The binder covered a surface of two helical stretches and a loop, extending onto a neighbouring helix, where aromatic and aliphatic side chains lay among acidic ones. This surface belonged to an HPt domain-containing protein from a Bacteroidota bacterium. All structures and binding effects described here were computed, not measured.

Target sequence: MGVINKVQFTETFQYFDNEIVVEIIDIFLNEYPKRIEDLTKSINDVDYDNLKFNSHSIKGVIANFVAPDVEHQAKELEMMGSEKNMDGVNELFESFKISSAALVEELRELKEQYI

Starting minibinder, 91 residues: GEEEEEEEEEVEEVAERFLRQFALLAMLFERYARDGGDDDEEKKKKLKKFRPSMQHLIQAAEKFVEEHPNDDSSFFSDIIDAMRDIYEALL

In silico complex, binder last:
Amino acid sequence: MGVINKVQFTETFQYFDNEIVVEIIDIFLNEYPKRIEDLTKSINDVDYDNLKFNSHSIKGVIANFVAPDVEHQAKELEMMGSEKNMDGVNELFESFKISSAALVEELRELKEQYI
Amino acid sequence: GEEEEEEEEEVEEVAERFLRQFALLAMLFERYARDGGDDDEEKKKKLKKFRPSMQHLIQAAEKFVEEHPNDDSSFFSDIIDAMRDIYEALL
């Protein structure tokens, strides 16, 4: 079962030429490893401000692809940074990495429909 | 008879989708305007690729506003006008 709402994804990109959709997807795919590294560092350093900032940033990008469960986990990470609370953050972040990796793979598959 | 029924969507949901779509175009435009360094011809080539998508989205949003005329849609009209100005600057 996938993480992207496929109907709403199609509606979001319905007015975009195929090469533009591919480029939007590729921007996220190319940035994703760095975004995960930045979140990892924020958590390891107990950096609440960067945890909040980096979680907020990836949440906005994920929202564009209509993956509500992954977006919600990013929001939870953002709230932990805002609340200056790292209790349970490692379990949440491991779950988020699994869900966001699933999003990455679904985007690779969806991209094929636009090439 | 057998009429084709279009799915009815709440006006608010359609408006949120247009906002998301405009935000995506703005992000790409900003990246192309800022990322290219010295390669002006490549920037122009990429920006030219946006014109059909911008036109399609602008036209769809204008039709949406015309079909839902109320004061709550004035925010969209301002966004549409801004995107049209950008589109015409790319011609």

The binder's first helix laid Leu24, Leu25, Met27 and Leu28 across target Phe13, Phe16, Ile24 and Ile27. Its second helix ran along target Tyr15 to Ile20. This design served as the first lead.

Mutant 1 changed binder arginine 20 to lysine, leucine 24 to methionine and proline 52 to asparagine, and ranked worse. Lys20 dropped arginine's contacts with target Thr12 and Asn64, Met24 missed target Phe13, and binder Arg17 let go of target Glu11 and Thr12. The first helix seemed less well seated, though no single change could be blamed.

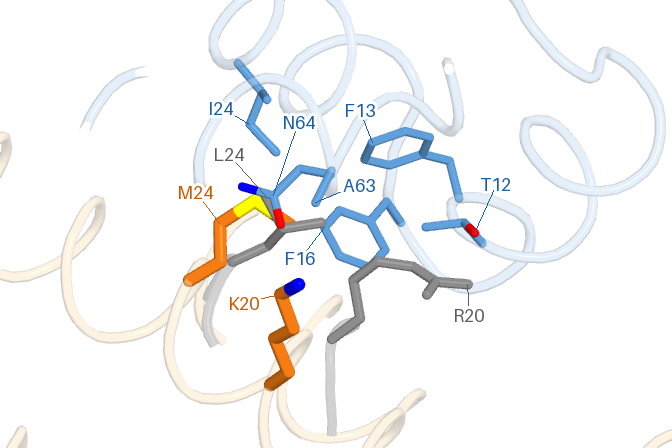
Leucine 24 to methionine and arginine 20 to lysine, with old side chains gray, new ones orange and target residues, including Thr12, Phe13 and Asn64, blue. Only one of the repeated predictions is pictured each time, with dashes for its possible hydrogen bonds; the text goes by what most predictions agree on, which may be fewer bonds.

Mutant 2, glutamate 13 to arginine, was predicted to be neutral and was not kept. This previously idle first-helix position gained a salt bridge to target Glu11 while binder Arg17 lost its own, so one ion pair apparently replaced another.

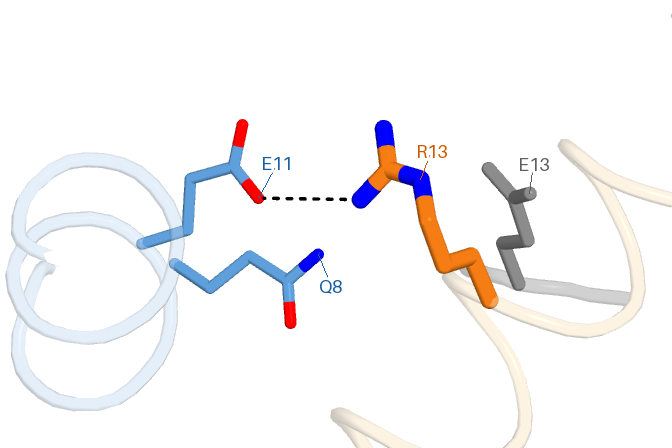
Glutamate 13 to arginine, beside target Gln8 and Glu11.

Mutant 3 combined glutamate 9 to arginine, arginine 20 to lysine and leucine 57 to glutamine, and ranked far worse. No reliable bound structure emerged. Polar glutamine may have been a poor substitute for leucine against the ring of target Tyr15.

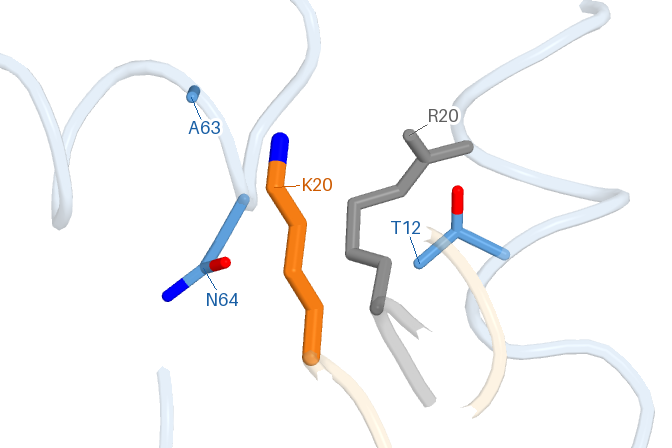
Arginine 20 to lysine, near target Thr12, Ala63 and Asn64.

In mutant 4, with arginine 20 to isoleucine, glutamine 21 to valine and serine 53 to lysine, predicted affinity fell sharply. The binder could not be placed with confidence. All three original residues had made hydrogen bonds, among them reaching target Glu11, Thr12 and Asp17, and isoleucine and valine side chains cannot form such bonds.

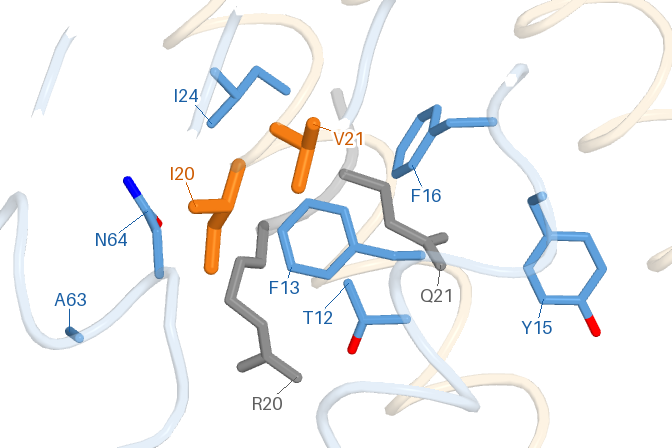
Glutamine 21 to valine and arginine 20 to isoleucine, with target Thr12, Tyr15, Phe16 and Asn64.

Mutant 5, proline 52 to aspartate, was predicted to be deleterious. Proline had only grazed target Asp17, and aspartate made no lasting contact. Binder Gln21 also lost its hold on target Glu11 and Tyr15. Repulsion from target Asp17 or a reshaped second helix might have shifted the fit.

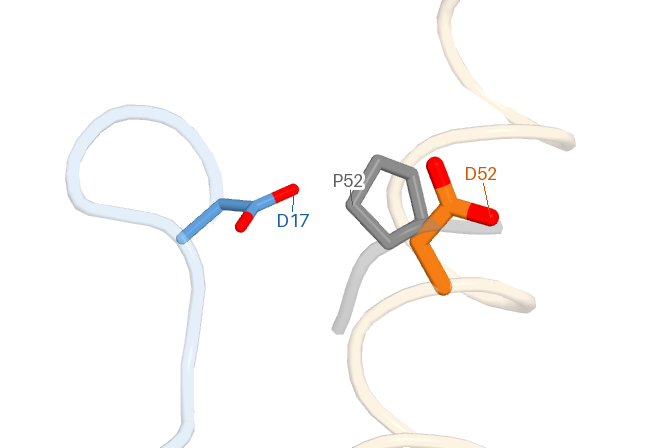
Proline 52 to aspartate, near target Asp17.

Mutant 6 carried glutamate 9 to aspartate, arginine 17 to phenylalanine and lysine 49 to tyrosine, and ranked worse. The rings added packing against target Tyr15 and Ile20 but gave up salt bridges to target Glu11 and Glu19. Binder Gln21 also lost its hydrogen bonds to the target backbone, and the polar losses together probably outweighed the packing.

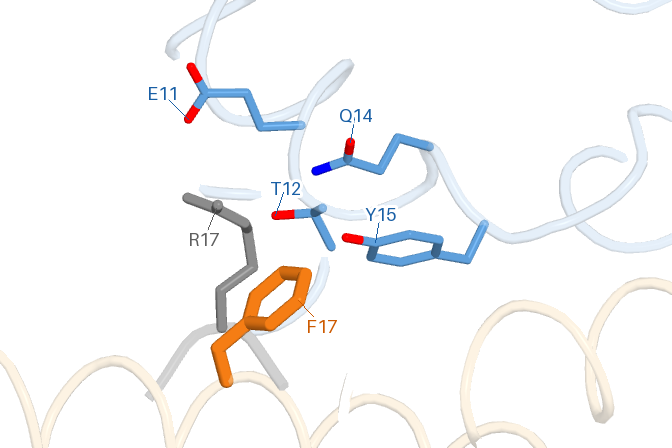
Arginine 17 to phenylalanine, with target Glu11, Thr12 and Tyr15.

Mutant 7, phenylalanine 50 to isoleucine, was predicted to be beneficial and became the current lead. The second-helix phenylalanine had rested on target Ile20. Isoleucine hardly reached it, but binder Leu28 now packed there, suggesting that the smaller side chain let the first helix settle closer.

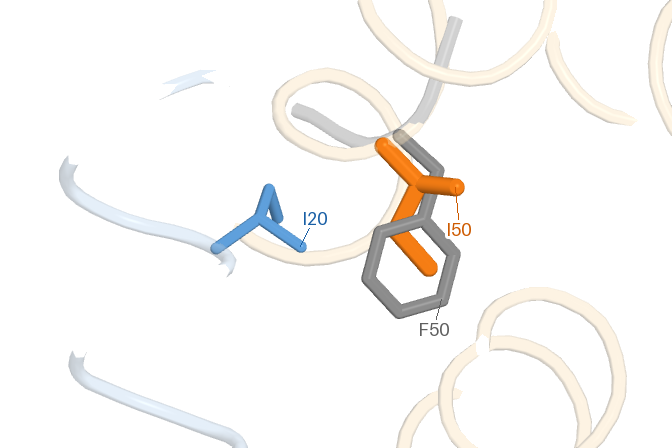
Phenylalanine 50 to isoleucine, beside target Ile20.

Mutant 8 added leucine 28 to isoleucine, leucine 57 to isoleucine and alanine 60 to arginine, and ranked far worse than the current lead. Ile28 lost target Ile20 and Ile57 lost target Tyr15, although Arg60 still touched that ring. Isoleucine branches nearer the backbone than leucine, so shape may have mattered as well as hydrophobicity.

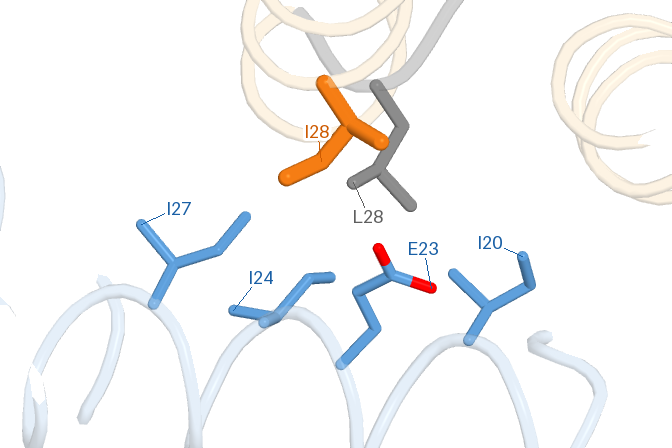
Leucine 28 to isoleucine, among target Ile20, Glu23, Ile24 and Ile27.

Mutant 9, with arginine 20 to serine, glutamine 21 to valine and proline 52 to histidine, was predicted to destabilize the complex greatly. Val21 still met target Phe16 but lacked glutamine's hydrogen bonds to the backbone of target Glu11 and Thr12, and little Ser20 only brushed target Asn64. A new hydrogen bond from His52 to target Asp17 evidently did not compensate.

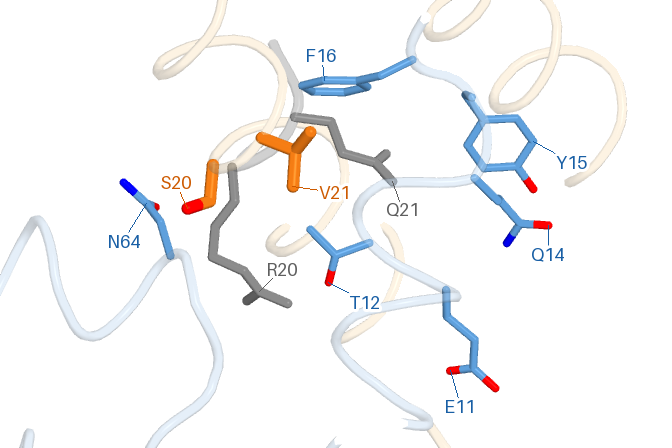
Glutamine 21 to valine and arginine 20 to serine, with target Glu11, Thr12, Phe16 and Asn64.

Mutant 10 changed arginine 17 to glutamate, leucine 28 to arginine and serine 53 to alanine, and predicted affinity fell steeply. With no dependable pose, only the old contacts offered clues. Glu17 would have faced the like charge of target Glu11, and Arg28 would have pushed a charge against target Ile20 and Ile24.

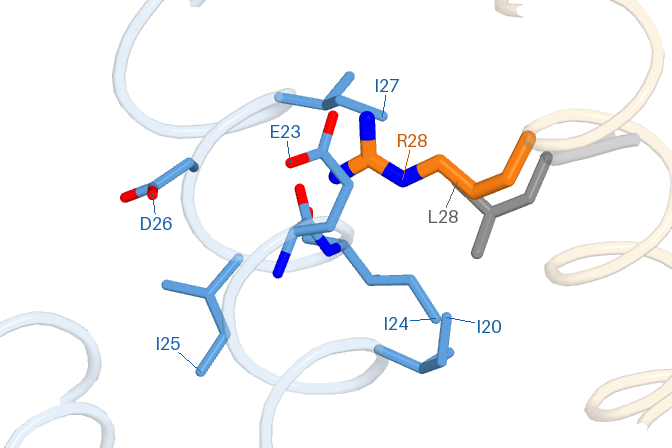
Leucine 28 to arginine, overlaid on the current lead's pose, with target Ile20, Glu23, Ile24 and Ile27.

Mutant 11 joined glutamine 21 to isoleucine, arginine 31 to glutamine and leucine 57 to tyrosine, and ranked far worse. Tyr57 gained hydrogen bonds to the backbone of target Thr12, Gln14 and Tyr15. However, Ile21 lost glutamine's backbone bonds, Gln31 lost the salt bridge to target Glu31, and binder Leu24 left target Phe16 and Ile24. These losses presumably dominated.

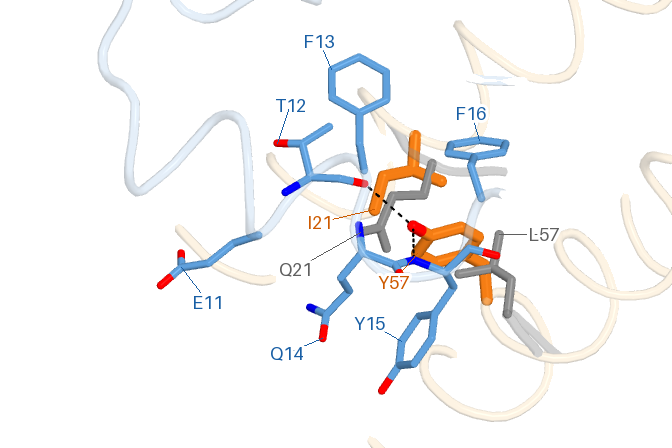
Leucine 57 to tyrosine and glutamine 21 to isoleucine, along target Glu11 to Phe16.

In mutant 12, with arginine 20 to lysine, leucine 24 to isoleucine and histidine 56 to arginine, predicted affinity rose. Where histidine had skimmed the target loop, Arg56 paired with target Asp17, packed against target Tyr15 and bonded to its backbone. Lys20 replaced a by then marginal contact with hydrogen bonds to target Thr12 and the backbone of target Ala63, while binder Ile24 kept leucine's partners. The added polar contacts plausibly explained the gain, though no change was tested alone. All three joined Ile50 in the current lead.

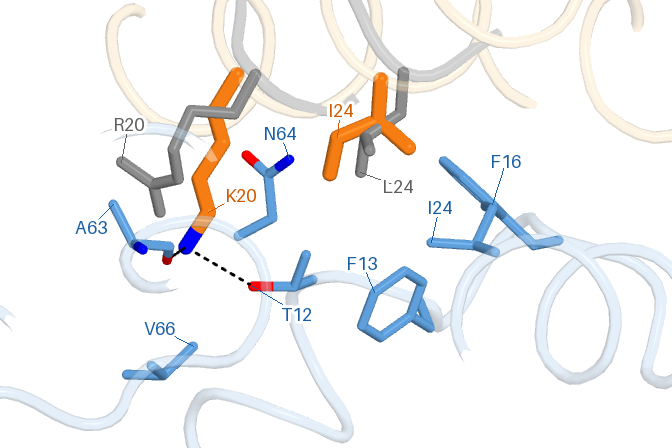
Leucine 24 to isoleucine and arginine 20 to lysine, with target Thr12, Phe13, Phe16, Ile24, Ala63 and Asn64.

Mutant 13, with leucine 25 to tyrosine, tyrosine 32 to phenylalanine and lysine 49 to glutamine, was predicted to be deleterious. Tyr25 stayed on target Phe16, but Phe32 lacked the hydroxyl that had bonded to target Glu23, and uncharged Gln49 left target Glu19. The binder likely matched this acidic edge less well.

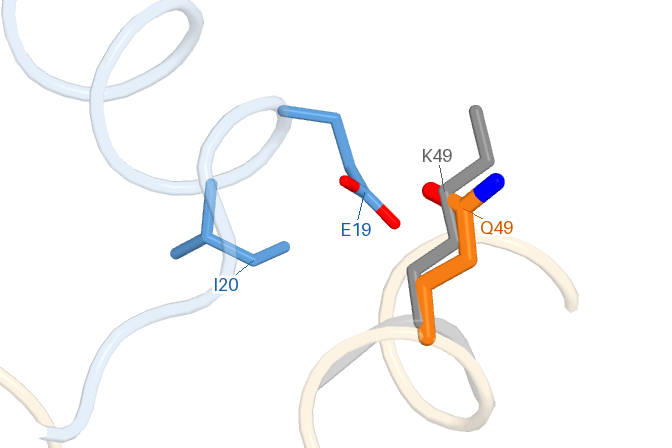
Lysine 49 to glutamine, near target Glu19 and Ile20.

Mutant 14 carried arginine 17 to tyrosine, arginine 31 to leucine and serine 53 to leucine, and ranked far worse. Its placement was uncertain. The changes removed the salt-bridge partners of target Glu11 and Glu31, and leucine may have crowded the spot where serine had bonded to the backbone of target Asp17.

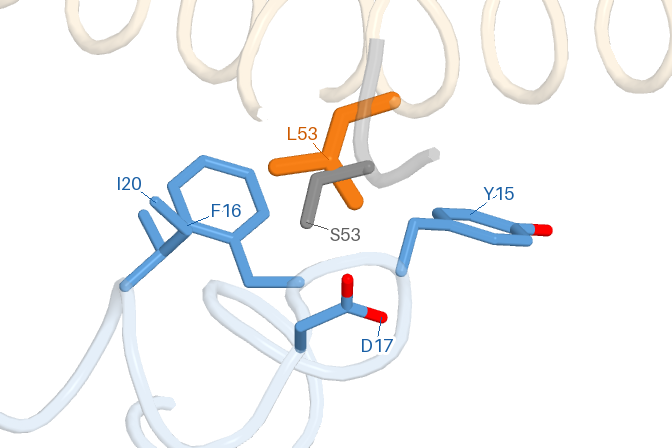
Serine 53 to leucine, with target Tyr15, Phe16, Asp17 and Ile20.

Mutant 15, with arginine 17 to lysine, serine 53 to lysine and arginine 56 to leucine, was predicted to be strongly deleterious. It gave no trustworthy complex. Binder Ser53 and Arg56 had together held target Tyr15 to Asp17, so replacing both probably released the second helix from that loop.

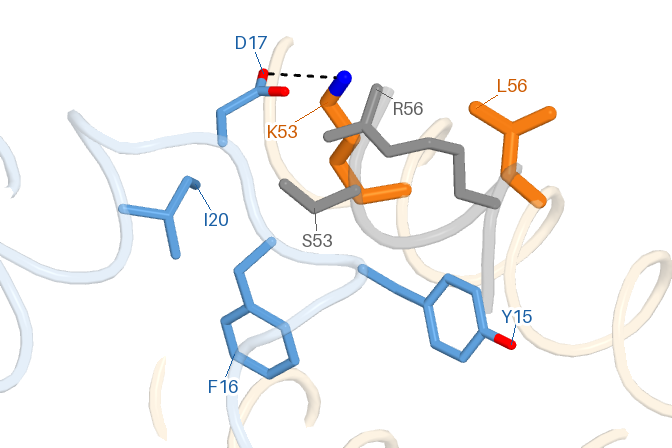
Serine 53 to lysine and arginine 56 to leucine, beside target Tyr15, Phe16 and Asp17.

Mutant 16, arginine 17 to leucine, left predicted affinity about level and was not kept. Leucine preserved the packing against target Glu11 without the salt bridge, which suggested that this ion pair contributed little.

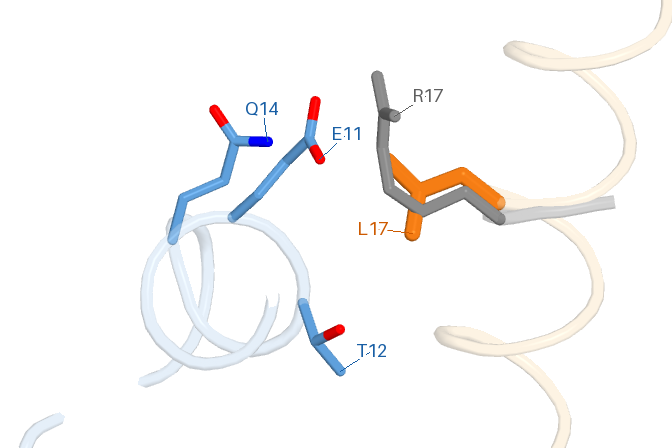
Arginine 17 to leucine, with target Glu11, Thr12 and Gln14.

Mutant 17 changed glutamine 21 to asparagine, serine 53 to valine and arginine 56 to leucine, and ranked far worse. No convincing binding mode was found. Asparagine may have been too short to reach the backbone of target Glu11 and Thr12, while valine and leucine offered no polar side chains for the target loop.

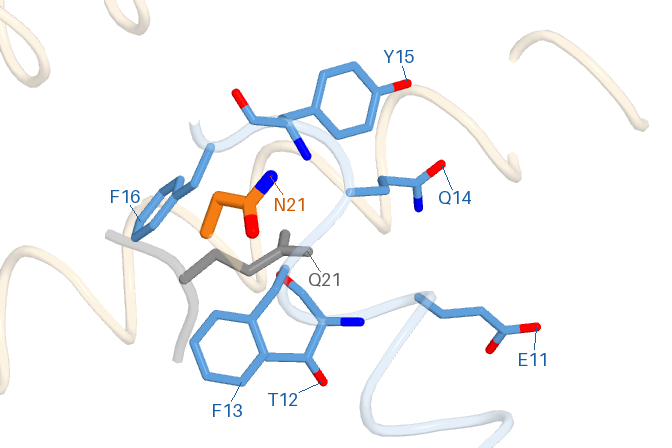
Glutamine 21 to asparagine, along target Glu11 to Phe16.

The best design overall was mutant 12, carrying arginine 20 to lysine, leucine 24 to isoleucine, phenylalanine 50 to isoleucine and histidine 56 to arginine. It ranked far better than the start, and its interface was predicted with confidence.

Final sequence: GEEEEEEEEEVEEVAERFLKQFAILAMLFERYARDGGDDDEEKKKKLKKIRPSMQRLIQAAEKFVEEHPNDDSSFFSDIIDAMRDIYEALL

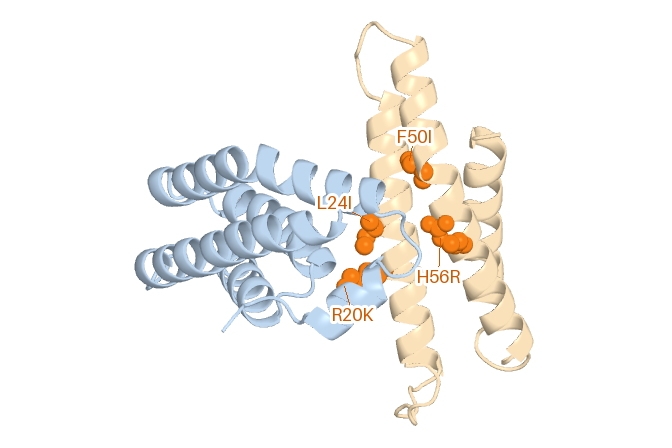
The whole final complex, with the target pale blue, the binder pale orange and side chains that differ from the start as orange spheres.

The predictions favored a binder with a closely fitted aliphatic centre: Ile24, Leu25 and Leu28 over target Phe13, Phe16, Ile20 and Ile24, with Leu57 on target Tyr15 and isoleucine in place of phenylalanine at binder position 50. Around it they favored hydrogen bonds to the target backbone from binder Lys20, Gln21, a small Ser53 and a long, positive Arg56. Binder Arg31, Tyr32 and Lys49 suited the target's acidic edge, while position 17 accepted arginine or leucine.

They argued against aspartate at binder position 52 and against disturbing binder Gln21, Leu28, Arg31, Ser53 or Leu57. Every mutant that replaced one of those five ranked far worse, though always alongside other changes, so the share of each remained uncertain.